User: What surface does this minibinder cover on its target, a bacterial DUF4286 family protein?

Target: MDLYHIWCNLEPGTSDVEFCAAVDAYLGALRAEGRIAGHRITRRKLGLGPRELGEFHVAIEVEDLAQLDRAFLEVSTRGGPIEALHRAVNQHARDLSFALYRDFPDAGRRRGGELF

Starting binder: GEVSDEERERLIRQARRQIRQARRVLRDEELRQFLARQEELLEAMRDDFDFGRRVGLLQKVIRARTAEEVLNTFLEAMAYYMFGDPDDERRRQ

Co-folded model of the target and the binder:
């Protein structure tokens, strides 16, 4: 399992609760179609942590980069039911940053016994 | 749109060259397949009405100095496209 992490800030004047509902609907629809495996939305606690990371954090869970790529391709068509959900999110997010992480240990590697 | 057919073809050709160079040096099969899919996307984009919005991405790929830079450029673009504005032009109001 891979995690595609996104940090962002909200455009001034954006309702934080409405933004999170929009992200939930958007990523939930992608999950229902099998385009991602899951997601989680979090917010910076007490202003703690590096300033480079935005206030909101979205973790998108995918089985591999191929699944992530299929999610991107569907969104990039700018059509169908997902487009309205996507637009409800992308109008309000600013200062994006990303990181890609994978589960570790994974099926091909174990503590003290790597199999490659 | 705002980009001539000749410039569009040049940008696509140069970006594909960078992708192919990155694929030759990468040993991880998943990363190689990821870049192969990005190359296919560039071909699909050839006739895209919104090609002008991709110019920034293509220019970053063309300027990349390492395979890691090519990979990070595409992965970063995905974040902007999925959650924000996919290029450095203004967000839609």
């Amino acid at each position: 399992m891979d995690l595609y992490h996104i940090w962002c800030n909200l455009e001034p004047g954006t309702s934080d609760v409405e933004f999170c509902a929009a992200v939930d609907a958007y990523l939930g629809a992608l999950r229902a179609e099998g385009r991602i495996a899951g997601h989680r939305i979090t917010r910076r606690k007490l202003g703690l942590g590096p300033r480079e990371l935005g206030e909101f954090h979205v973790a998108i869970e995918v089985e591999d980069l191929a699944q992530l790529d299929r999610a991107f391709l569907e969104v990039s068509t700018r059509g169908g039911p997902i487009e309205a959900l996507h637009r409800a999110v992308n109008q309000h997010a600013r200062d994006l940053s990303f990181a890609l992480y994978r589960d570790f240990p994974d099926a091909g590697r174990r503590r003290g016994g790597e199999l490659f | 749109g705002e980009v001539s057919d000749e410039e569009r073809e040049r940008l696509i050709r140069q970006a594909r060259r960078q992708i192919r160079q990155a694929r030759r040096v990468l040993r991880d099969e998943e990363l190689r397949q990821f870049l192969a899919r990005q190359e296919e996307l560039l071909e699909a984009m050839r006739d895209d009405f919104d090609f002008g919005r991709r110019v920034g991405l293509l220019q970053k790929v063309i300027r990349a100095r390492t395979a890691e830079e090519v990979l990070n450029t595409f992965l970063e673009a995905m974040a902007y496209y999925m959650f924000g504005d996919p290029d450095d032009e203004r967000r839609r109001q």

Expert: A largely hydrophobic surface spanning helices and strands. Binder helix 4 lies between target Phe72 and Phe98, reaching a pocket around target Ile6 and Tyr26, while helix 2 covers target Leu65 and Asp69. Nothing here is measured; every structure and outcome is a prediction.

User: The first trial changes binder helix 4: glutamate 76 to valine and tyrosine 81 to aspartate. The originals touch target Phe98 and Phe72, respectively. What does this do to binding?

Expert: It weakens predicted binding. Binder Val76 still meets target Phe98, but Asp81 loses target Phe72. A carboxylate probably suits that aromatic surface poorly, though either mutation could be responsible.

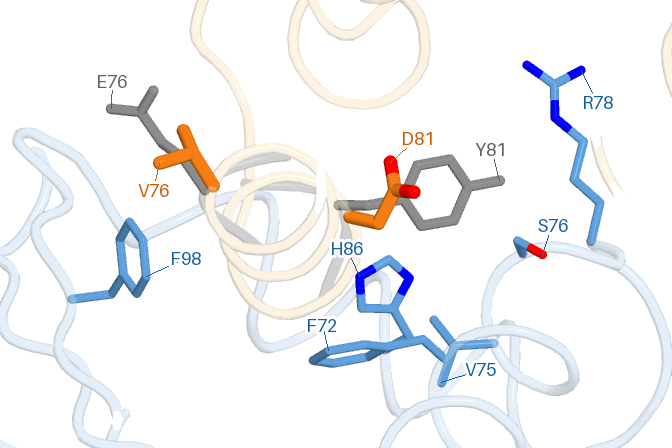
Tyrosine 81 to aspartate and glutamate 76 to valine near target Phe72 and Phe98, with old side chains gray, new ones orange and target residues blue. Here and below, any dashes link polar atoms that lie close in one sampled model; only those that persist from model to model count as bonds in the text.

User: Next come arginine 37 to glutamine in helix 2 and methionine 82 to alanine in helix 4. The arginine forms a salt bridge with target Asp69; the methionine touches target Ala71 and Phe72. True or false: this variant binds less tightly than the running best.

Expert: False; predicted binding is roughly equal, and the starting design stays. The salt bridge and target Ala71 contact disappear, perhaps offset by a new backbone hydrogen bond to target His86.

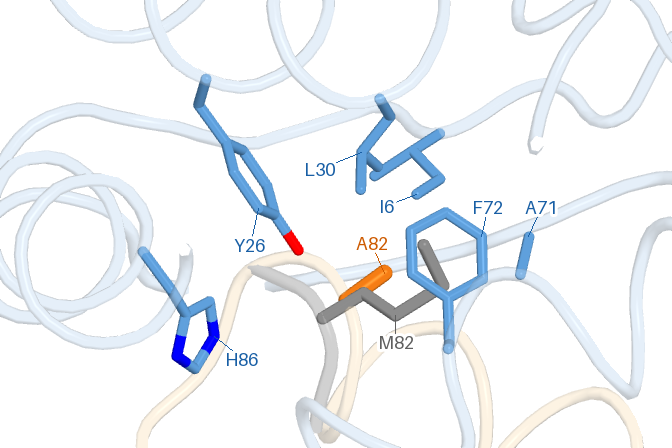
Methionine 82 to alanine near target Ala71, Phe72 and His86.

User: In helix 4, take leucine 75 to alanine, glutamate 76 to aspartate, alanine 79 to leucine and phenylalanine 83 to leucine. The first two touch target Phe98, the others the pocket. Would these strengthen the grip?

Expert: No, the predicted grip is far weaker, with no reliable bound arrangement. Crowding at binder position 79 may contribute, but no mutation is isolated.

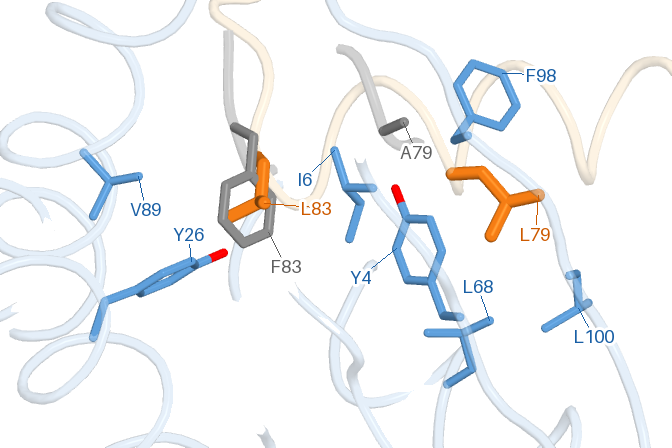
Phenylalanine 83 to leucine and alanine 79 to leucine near target Tyr4, Ile6 and Tyr26.

User: Is binding lost with glutamate 30 to tyrosine, tyrosine 81 to alanine, methionine 82 to serine and arginine 91 to tyrosine? The first, in helix 2, touches target Leu65, the middle two touch target Phe72, and the last, in helix 5, has no stable partner.

Expert: Yes, predicted binding declines sharply, and the binder cannot be placed with confidence. Shrinking two neighbors probably strips away hydrophobic packing.

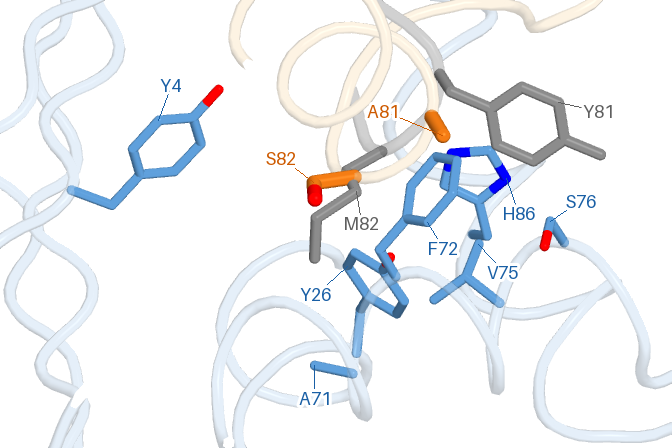
Methionine 82 to serine and tyrosine 81 to alanine near target Phe72 and His86.

User: Consider phenylalanine 34 to glycine, in helix 2 against target Leu65 and Asp69, and arginine 54 to leucine, in helix 3 without lasting contacts. Better, worse or tie?

Expert: Worse, by prediction. Binder Gly34 only grazes target Asp69. Glycine removes the ring's packing and may loosen the helix.

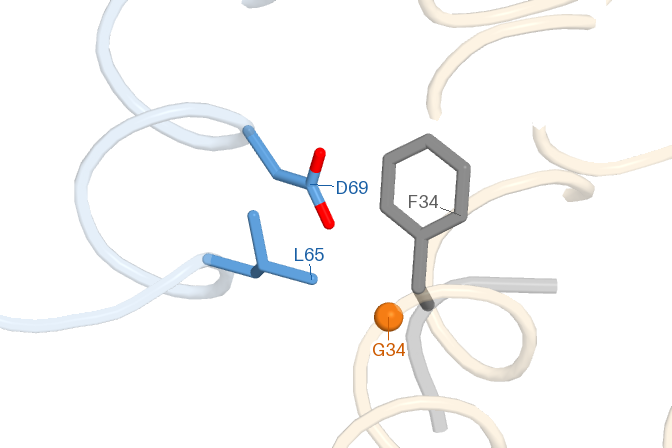
Phenylalanine 34 to glycine near target Leu65 and Asp69.

User: What do leucine 41 to threonine and tyrosine 81 to phenylalanine do to binding? The leucine, in helix 2, brushes target Phe72 and Leu73; the tyrosine rests against target Phe72.

Expert: They strengthen predicted binding, giving a new running best. Binder Thr41 settles against target Leu73, and binder Phe81 keeps the tyrosine's contacts. Closer packing or shedding a partly buried hydroxyl could explain it.

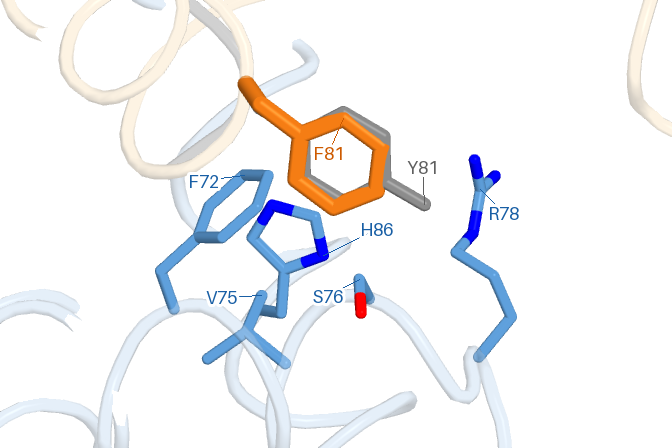
Tyrosine 81 to phenylalanine near target Phe72 and His86.

User: Now take arginine 54 to tyrosine and, in helix 4, asparagine 72 to glutamine. The arginine here skims target Phe72 and Ser76, the asparagine target Phe98. True or false: this binds less tightly than the running best.

Expert: True, as modelled. Both replacements make only glancing contact. Despite gains elsewhere, binder Ala79 loses target Ile6, which may matter more.

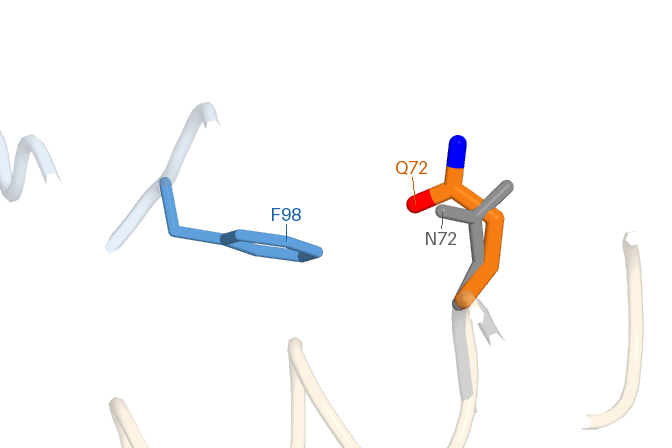
Asparagine 72 to glutamine near target Phe98.

User: Would asparagine 72 to glutamine strengthen the grip alongside phenylalanine 49 to proline, at a loop position without stable target contact?

Expert: No, the computed grip weakens. Neither gains contacts, while binder Ala79 loses target Ile6 and binder Phe83 loses target Tyr26, suggesting poorer seating in the pocket.

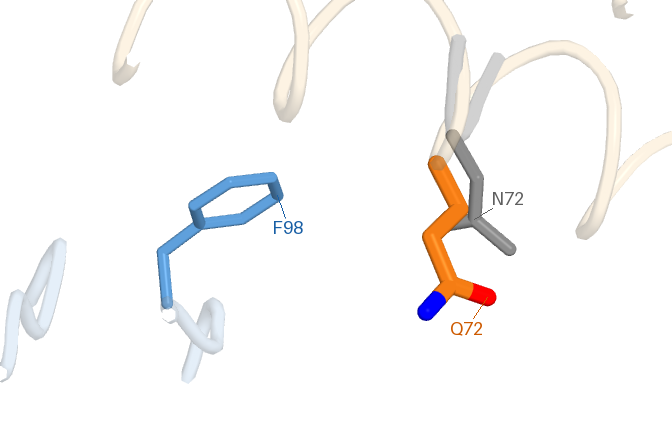
Asparagine 72 to glutamine beside target Phe98.

User: Is binding lost when asparagine 72 to glutamine accompanies glutamate 89 to phenylalanine, off the interface in helix 5?

Expert: No, predicted binding improves, and both join the running best. Binder Gln72 now lies against target Phe98, while binder Phe89 finds no partner. The glutamine also appears in two weaker variants, so its value may depend on context.

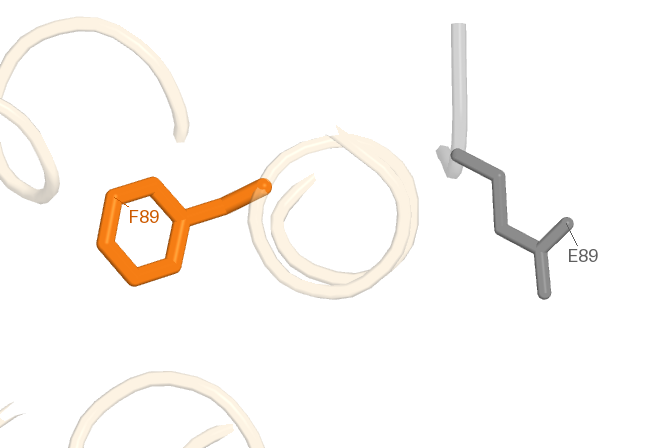
Glutamate 89 to phenylalanine, with the old binder overlaid on the new pose and no target residue close enough to draw.

User: This trial combines alanine 44 to arginine in helix 2, phenylalanine 49 to proline, arginine 54 to tyrosine and phenylalanine 74 to tryptophan in helix 4. Only binder Arg54 even brushes the target. Better, worse or tie?

Expert: Better in the predictions, and all four carry forward. Binder Arg44 reaches target Leu73 and hydrogen-bonds to target Ser76, while the others make little or no contact. Its reach plausibly helps, but the credit cannot be separated.

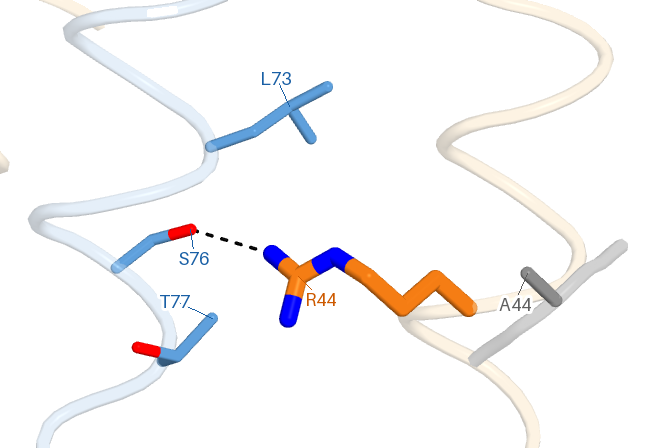
Alanine 44 to arginine near target Leu73 and Ser76.

User: What do arginine 27 to glutamate and glutamate 76 to valine do to binding? The arginine, in a loop, grazes target Leu115 and Phe116; the glutamate meets target Phe98.

Expert: They greatly weaken predicted binding. Binder Val76 keeps its partner, but Glu27 has none, and packing elsewhere on target Phe116, Phe98 and Ile6 is lost. Charge reversal or valine's low helix propensity might be responsible.

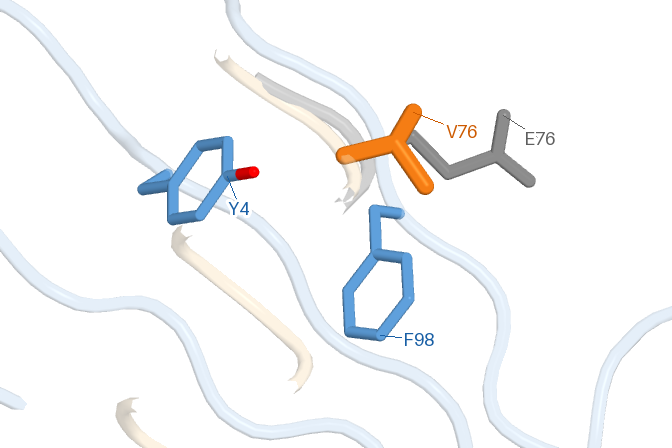
Glutamate 76 to valine near target Tyr4 and Phe98.

User: Take tyrosine 80 to phenylalanine and phenylalanine 83 to leucine, in helix 4. The tyrosine hydrogen-bonds to target Leu96's backbone; the phenylalanine fills the pocket. True or false: this binds less tightly.

Expert: False; predicted binding is about equal, so the running best stands. Binder Phe80 touches target Leu96 without the hydrogen bond, and Leu83 retains target Ile6, Tyr26 and Val58. Hydrophobic packing apparently suffices here.

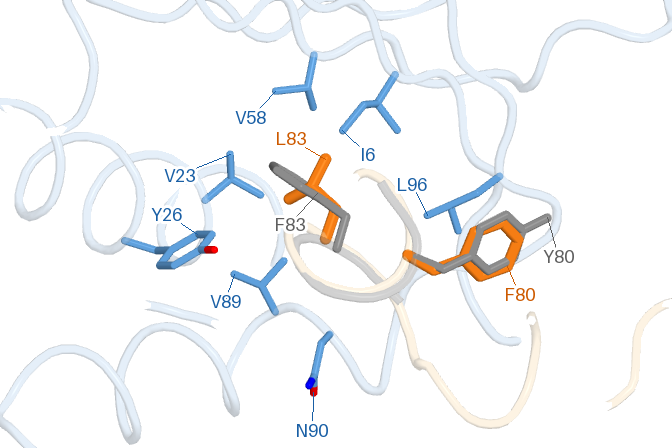
Phenylalanine 83 to leucine and tyrosine 80 to phenylalanine near target Ile6, Tyr26 and Leu96.

User: Would valine 25 to alanine and phenylalanine 81 to alanine strengthen the grip? The valine, in helix 1, skims target Phe116; the ring meets target Phe72.

Expert: No, the modelled grip is much weaker. Binder Ala25 loses touch, and Ala81 still meets target Phe72 but probably covers less of it. Binder Asp50 also loses its salt bridge to target Arg78.

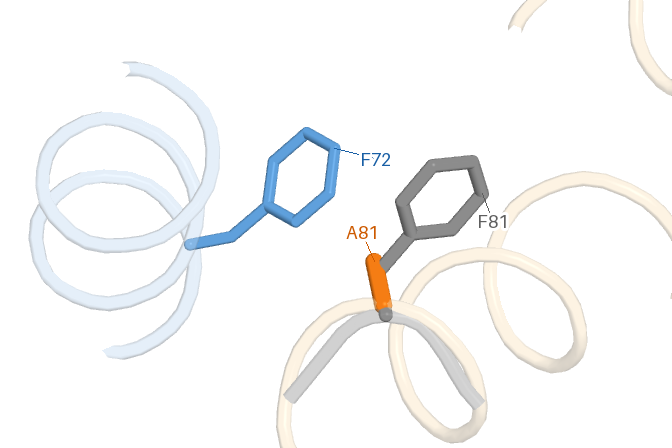
Phenylalanine 81 to alanine near target Phe72.

User: Is binding lost with leucine 31 to methionine and lysine 60 to alanine? The leucine, in helix 2, touches target Leu115; the lysine, in helix 3, has no regular partner.

Expert: No, predicted binding rises, and both are kept. Neither new residue holds the target, so the effect seems indirect: binder Met45 now meets target Phe72, and binder Arg92 hydrogen-bonds to target Leu96's backbone.

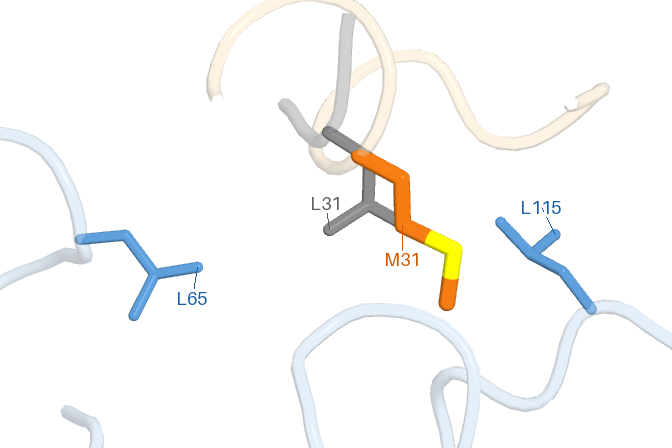
Leucine 31 to methionine near target Leu65 and Leu115.

User: Consider phenylalanine 34 to isoleucine and tyrosine 80 to methionine. The former touches target Leu65 and Asp69, the latter target Leu96. Better, worse or tie?

Expert: Far worse, as computed. Binder Ile34 and Gln38 lose target Asp69, while binder Met80 gains target Phe98 but lacks the hydrogen bond. The phenylalanine variant tolerates losing that bond, so the missing rings seem likelier causes.

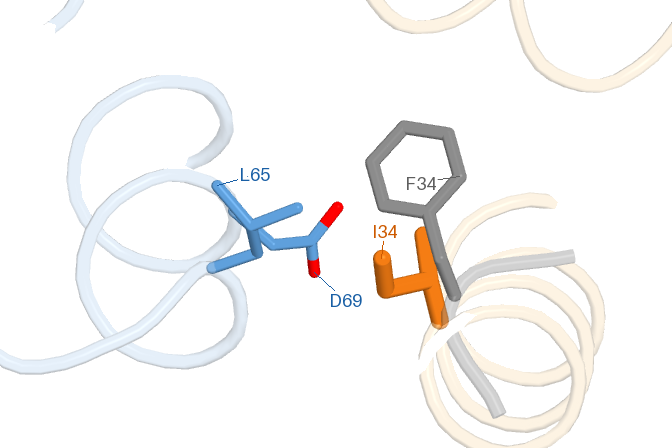
Phenylalanine 34 to isoleucine near target Leu65 and Asp69.

User: What happens to binding when phenylalanine 34 to isoleucine joins aspartate 50 to tryptophan, phenylalanine 81 to glutamine and methionine 82 to tryptophan? The loop aspartate currently lacks stable contacts; the last two touch target Phe72.

Expert: Predicted binding falls steeply. Binder Ile34 keeps the ring's partners, Trp50 has none, and Gln81 trades target Phe72 for Ser76. Binder Trp82 touches more of the target, but its bulk may displace neighbors.

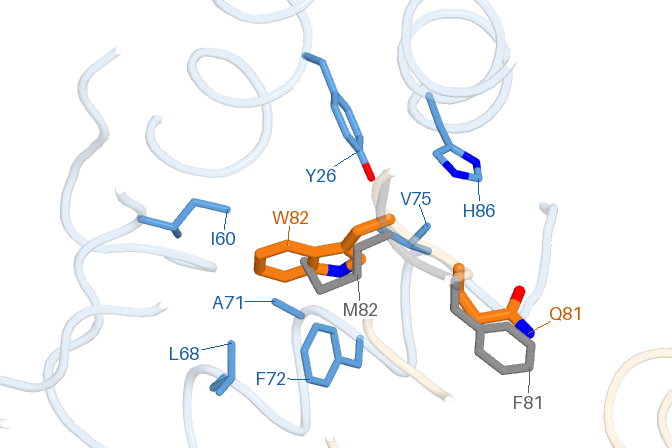
Methionine 82 to tryptophan and phenylalanine 81 to glutamine near target Ile60, Leu68 and Phe72.

User: Which design is best overall?

Expert: The running best that adds binder Met31 and Ala60, predicted to bind far better than the start. It also carries Thr41, Arg44, Pro49, Tyr54, Gln72, Trp74, Phe81 and Phe89.

Final binder: GEVSDEERERLIRQARRQIRQARRVLRDEEMRQFLARQEETLERMRDDPDFGRYVGLLQAVIRARTAEEVLQTWLEAMAYFMFGDPDDFRRRQ

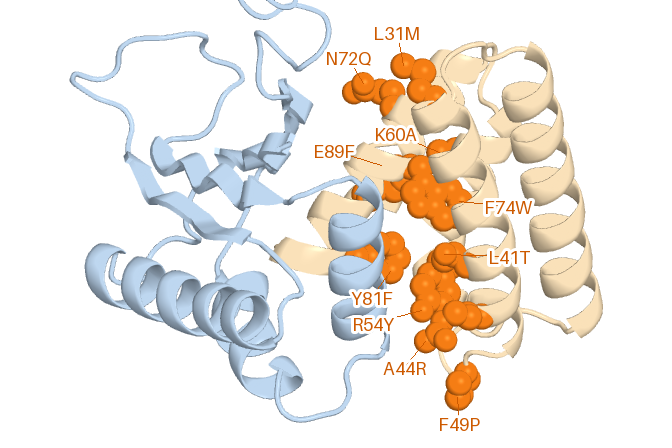
The final complex, with the target pale blue, the binder pale orange and side chains differing from the start as orange spheres.

User: What does this target want from a binder?

Expert: The predictions favor a hydrophobic face on binder helix 4: phenylalanine at 81 against target Phe72, phenylalanine or leucine at 83 in the pocket, and an aromatic at 80 against target Leu96. They also favor small binder Ala79 staying against target Ile6, a contact many weaker variants lose. Binder Gln72, Leu75 and Glu76 cover target Phe98, while binder Met78 and Met82 meet target Phe72.

On helix 2, they favor a ring at 34 over target Leu65, with binder Gln38 hydrogen-bonding to target Asp69; the neighboring salt bridge appears dispensable.

They disfavor small or strongly polar residues at binder position 81, glycine or isoleucine at 34, valine at 76, and extra bulk at 79 or 82. Each preference is inferred from mutations made in combination.